Nanobody mutations against a Sphingomonas ribbon-helix-helix protein

The target is a putative DNA-binding ribbon-helix-helix protein from Sphingomonas.

Target sequence: MTLEPPPGGFRGPVKRSITIAGHQTSISLEPVFWQALEAQAAARALPLSALVAAIDHARITKDDSPNLASAIRTWLFVERP

Starting nanobody: QWQLVESGGGLVQAGGSLRLSCTASGFLVSNFHMGWYRQTAGNEREWVAFILPAGDTYYADSVKGRFTISRDNAKNTVYLQMNSLKPEDTAVYYCAAFLIRRGRLRFYWGQGTPVTVSS

Every structure and outcome here comes from a computer prediction, and none has been measured in an experiment.

1. What does F98I do to the starting nanobody, the first parent? F98, in CDR3, rests against the target's L46 and A54. Predicted binding is reduced. The mutant cannot be placed reliably on the target, but isoleucine probably spans this nonpolar patch less well than a flat ring.

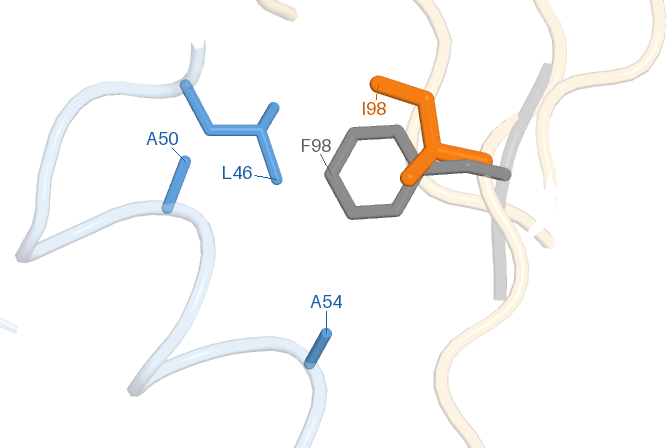
F98I overlaid on the parent's pose, with the old side chain gray, the new one orange, and target residues L46, A50 and A54 blue. Only one of the repeated predictions is pictured each time, with dashes for its possible hydrogen bonds; the discussion ignores those that don't recur across predictions.

2. How does F50S fare in CDR2? The parent's F50 covers target L46 and P47. The mutant underperforms in silico. Its binding geometry is uncertain, though small, polar serine would be expected to leave these hydrophobic side chains exposed.

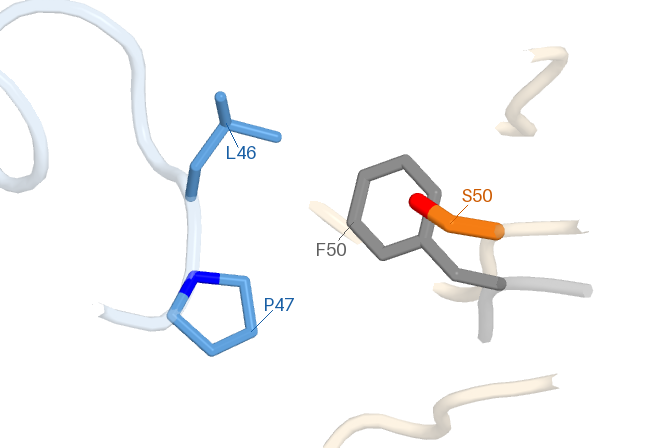
F50S beside target residues L46 and P47.

3. What happens with F107T? This CDR3 phenylalanine lies against R44 and L46 of the target. Predicted binding is weaker, and no dependable arrangement emerges. Threonine may be too short to cover the leucine and the hydrocarbon stretch of the arginine.

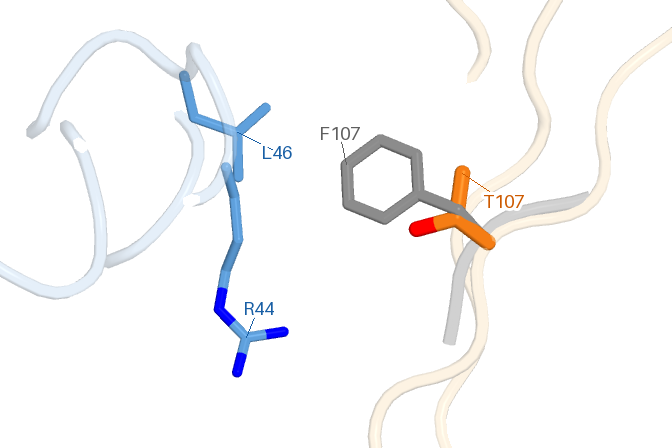
F107T overlaid on the parent's pose, near target R44 and L46.

4. Does I100F change the picture? I100, in CDR3, nestles among the target's helical residues A54, I55, A58 and W75. The mutation is predicted to diminish binding. The new contacts are unresolved, but a rigid ring plausibly fits this hydrophobic site less well than isoleucine does.

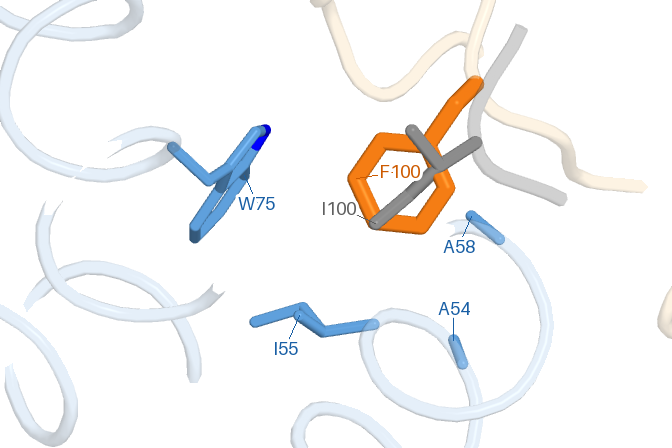
I100F among target residues A54, I55, A58 and W75.

5. What is the effect of L105R? The CDR3 leucine leans on target R44. Predicted binding is reduced. With no trustworthy model of the complex, one possible reason is that a nonpolar contact gives way to a positive charge beside another positive charge.

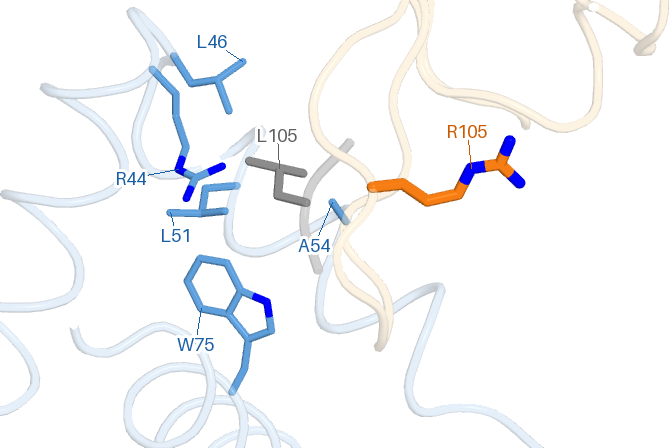
L105R overlaid on the parent's pose, with target R44, L46, L51, A54 and W75.

6. How do D56T/Y58R/F107I act together? In CDR2, D56 hydrogen-bonds to the target backbone at A21 and G22, while Y58 bonds to it at T19 and touches target S49. F107 meets target R44 and L46. The combination underperforms in silico and has no clear docking position. Losing the ring at 107 may contribute, as in mutant 3, but the effects cannot be separated.

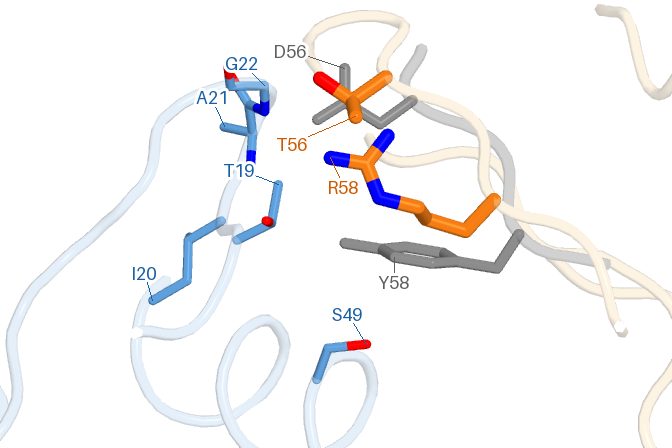
D56T/Y58R with target residues T19, I20, A21, G22 and S49.

7. What follows from L52F? This CDR2 leucine only grazes target A53. Predicted binding is improved, and the mutant becomes the parent. F52 lies against target A50 and A53, whose small side chains probably let a flat ring settle onto the helix. Nearby, the binder's Y58 moves its backbone bond from target T19 to A21 and leaves S49, while the binder's D56 loses its bond to target G22.

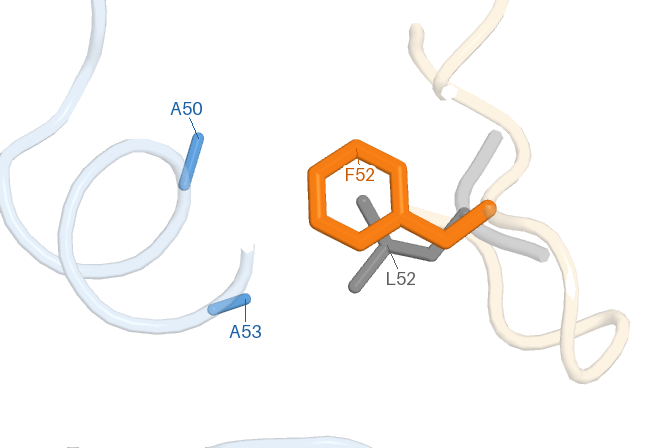
L52F beside target residues A50 and A53.

8. Where does H33Q/I100V/R104K lead? H33, in CDR1, touches target A54 and H57, I100 occupies the hydrophobic site by target W75, and R104, in CDR3, forms a salt bridge with target E79. Predicted binding is much weaker, with no reliable structure to inspect. Lysine keeps the charge, so lost packing at 33 or 100 is a plausible cause, though neither is isolated.

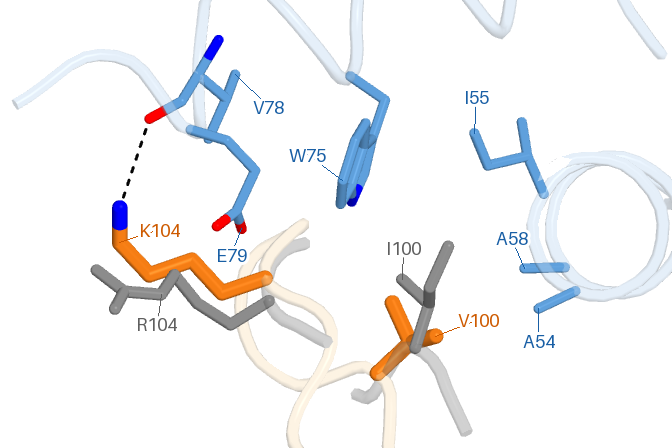
I100V/R104K with target A54, I55, A58, W75, V78 and E79.

9. What about F52L/Y58D/I100F? In the parent, F52 covers target A50 and A53, Y58 bonds to the backbone of target A21, and I100 contacts target A54, I55, A58 and W75. The mutant underperforms badly in silico, and its placement is uncertain. Mutants 7 and 4 suggest that both F52L and I100F carry a cost, while the share of Y58D is unknown.

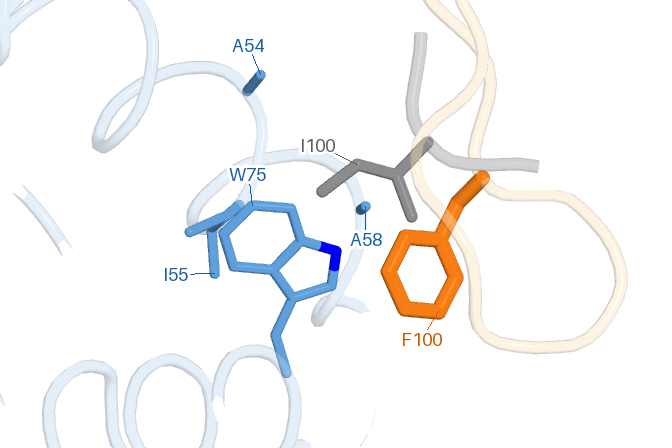
I100F with target residues A54, I55, A58 and W75.

10. How does the interface respond to H33W/D56W/Y58W? H33 sits against target A54 and H57, and both D56 and Y58 hydrogen-bond to the backbone of target A21. Predicted binding is reduced. W33 now touches target A50, A53 and A54, W56 rests on target A21 and G22, and W58 bonds to target S49 and touches A53. However, the A21 bonds vanish, and the binder's F52, P53 and F98 lose contact with target A50, H57 and A54, respectively. The bulky rings seem to displace their neighbors.

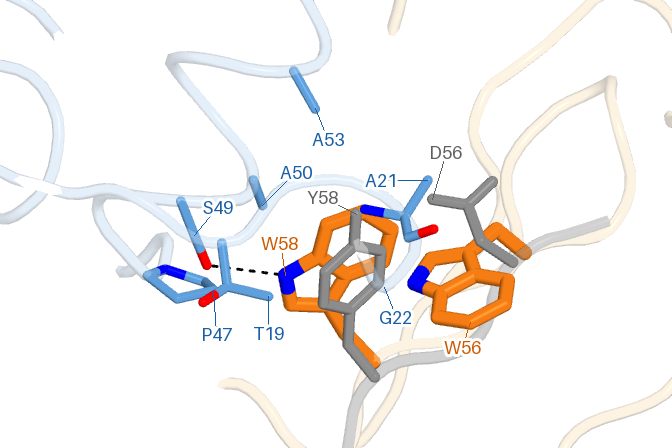
D56W/Y58W near target residues including A21, G22, S49 and A53.

11. What does L105D do? The parent's L105 lies against target R44, and its backbone hydrogen-bonds to target R44 and E79. The mutation is predicted to diminish binding sharply, leaving no credible bound arrangement. Aspartate could in principle pair with arginine, but both charges have now fared worse here, which suggests that leucine's nonpolar surface is what matters.

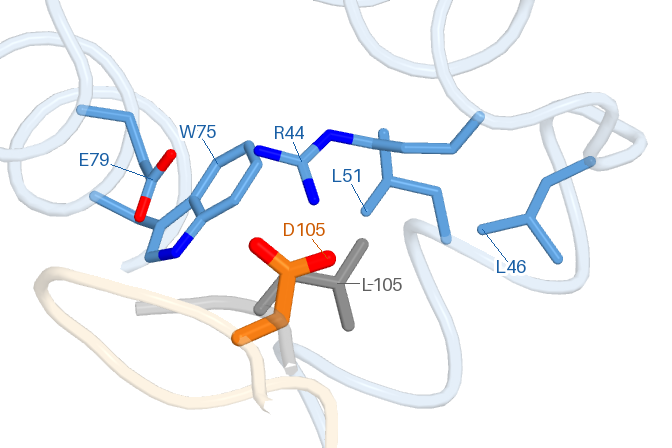
L105D overlaid on the parent's pose, with target R44, L46, L51, W75 and E79.

12. Does H33Y make a difference? The histidine contacts A54 and H57 on the target helix. Predicted binding is weaker. Y33 bonds to the backbone of target A53 and touches A53 and A54, but leaves H57. The binder also loses F98's contact with target A54, R104's salt bridge to target E79 and L105's backbone bond to target R44. The new hydrogen bond apparently does not repay the disturbance from a larger ring.

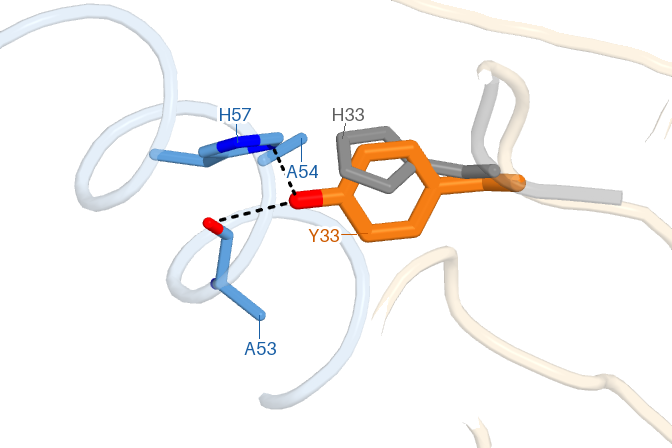
H33Y beside target residues A53, A54 and H57.

13. How does F52Y/I100M/R104Q compare with the parent? F52 rests on target A50 and A53, I100 sits in the site by target W75, and R104 pairs with target E79. This mutant underperforms in silico, and its contacts cannot be read with confidence. The added hydroxyl, the more flexible methionine or the missing charge could each be responsible.

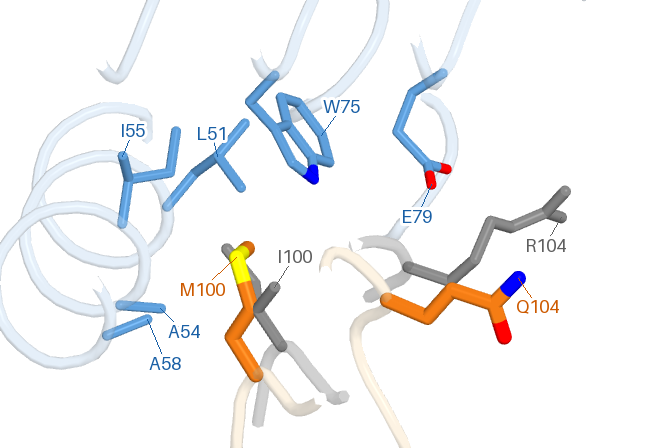
I100M/R104Q with target L51, A54, I55, A58, W75 and E79.

14. What comes of P53I? The CDR2 proline touches target H57. Predicted binding is stronger, so P53I joins L52F in the parent. I53 still meets H57, and target A54 now contacts the binder's F52 instead of its F98. Isoleucine may cover the histidine better, or removing proline's backbone constraint may let the loop settle.

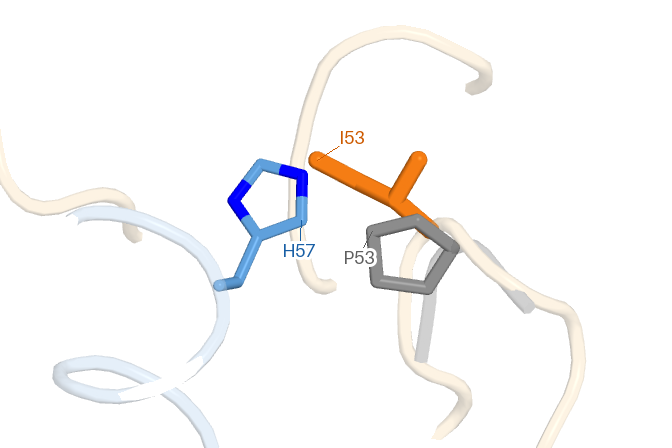
P53I beside target residue H57.

15. Does I100L, a swap between isomers, matter? I100 touches target A54, I55, A58 and W75. Predicted binding is reduced. Leucine keeps all of these except A54, and the binder's L105 loses its backbone bond to target E79. Taken with I100F, this suggests that the site selects for isoleucine's shape as well as its hydrophobicity.

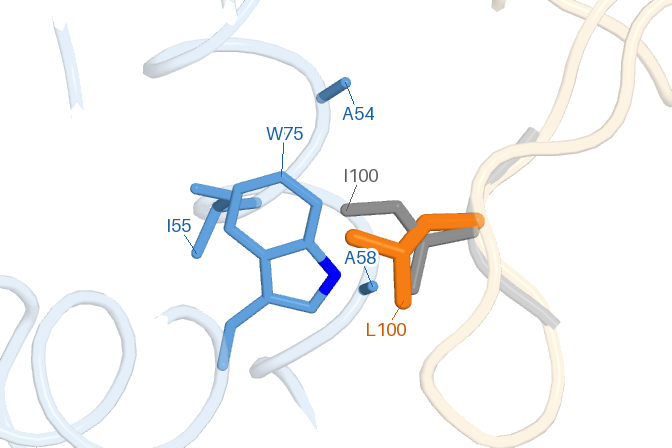
I100L among target residues A54, I55, A58 and W75.

16. What results from F32Y/Y58L/R102S? Y58 now only brushes target T19, I20, A21, S49 and A53, while F32 in CDR1 and R102 in CDR3 make no lasting contact. The mutant outperforms the parent in silico, and all three mutations are kept. L58 sits against target P47, whereas Y32 and S102 still have no consistent partner. The binder's F98 regains target A54 from F52, while its Y37 and L105 lose hydrogen bonds to target R44 and E79, respectively. Nonpolar packing of leucine on proline may help, but no single mutation can take the credit.

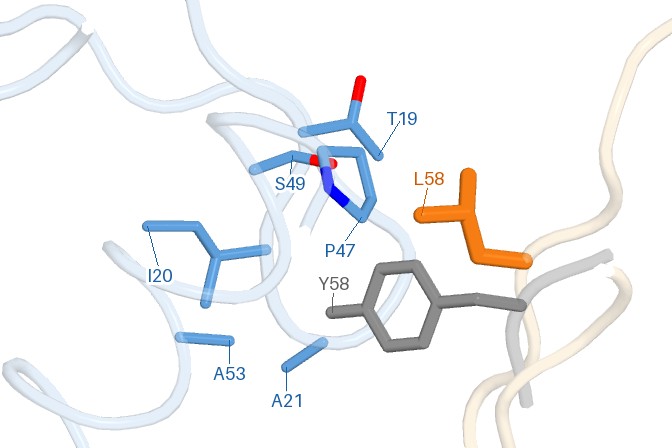
Y58L with target T19, I20, A21, P47, S49 and A53.

17. How does L105Q behave? The leucine lies along target R44. Predicted binding is greatly reduced. Glutamine keeps that contact and adds a hydrogen bond to R44, but the binder's G103 loses its backbone bond to target W75. As with arginine and aspartate, a polar group seems poorly suited here, and it may shift the CDR3 loop.

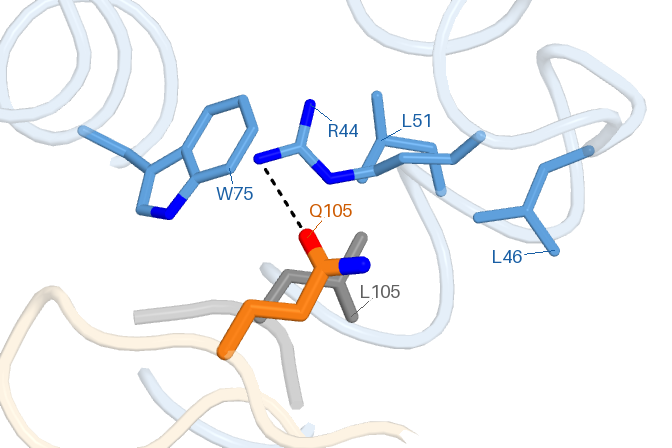
L105Q near target residues R44, L46, L51 and W75.

18. What happens with F52W? The parent's F52 covers target A50 and A53. Predicted binding is far weaker. Tryptophan touches the same alanines, while the binder's F98 loses target A54. The larger ring may crowd the interface, but the contacts do not explain so large a drop.

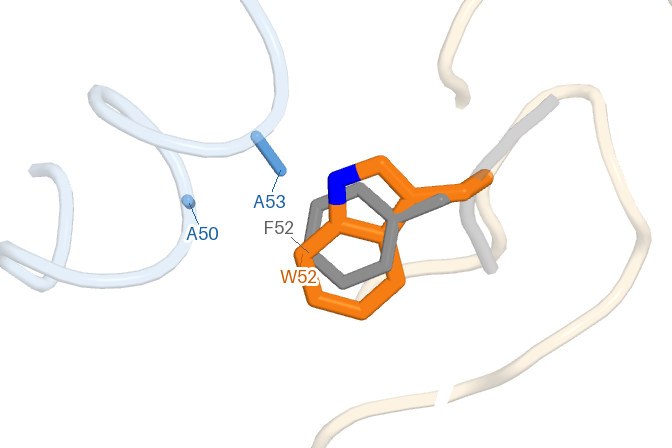
F52W beside target residues A50 and A53.

The best design is mutant 16, which carries F32Y/L52F/P53I/Y58L/R102S relative to the start. Its predicted binding is far stronger than the starting nanobody's, and its interface is modelled with confidence.

Final nanobody: QWQLVESGGGLVQAGGSLRLSCTASGFLVSNYHMGWYRQTAGNEREWVAFIFIAGDTLYADSVKGRFTISRDNAKNTVYLQMNSLKPEDTAVYYCAAFLIRSGRLRFYWGQGTPVTVSS

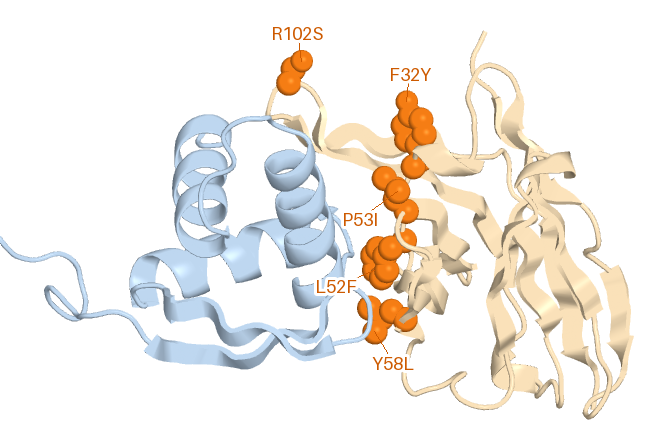
The final complex, with the target pale blue, the binder pale orange and side chains that differ from the start as orange spheres.

Against this target, the predictions favor closely fitted nonpolar side chains. In the binder's CDR3, that means phenylalanines at 98 and 107 around target L46, isoleucine at 100 against target A54, I55, A58 and W75, and leucine at 105 along target R44. In CDR2, they favor phenylalanine at 50 over target L46 and P47, phenylalanine at 52 over target A50 and A53, and isoleucine at 53 beside target H57. Leucine at 58 is supported only as part of a combination. The binder's H33 against target A54 and H57 and its W47 on target P47 complete the packing, alongside hydrogen bonds from its Y37, D56 and G103 to target A45, A21 and W75, respectively.

The predictions disfavor charged or polar residues at binder position 105, removing the rings at 50, 98 or 107, reshaping I100, and enlarging H33 or F52. They also argue against adding a hydrogen bond at the expense of neighboring contacts.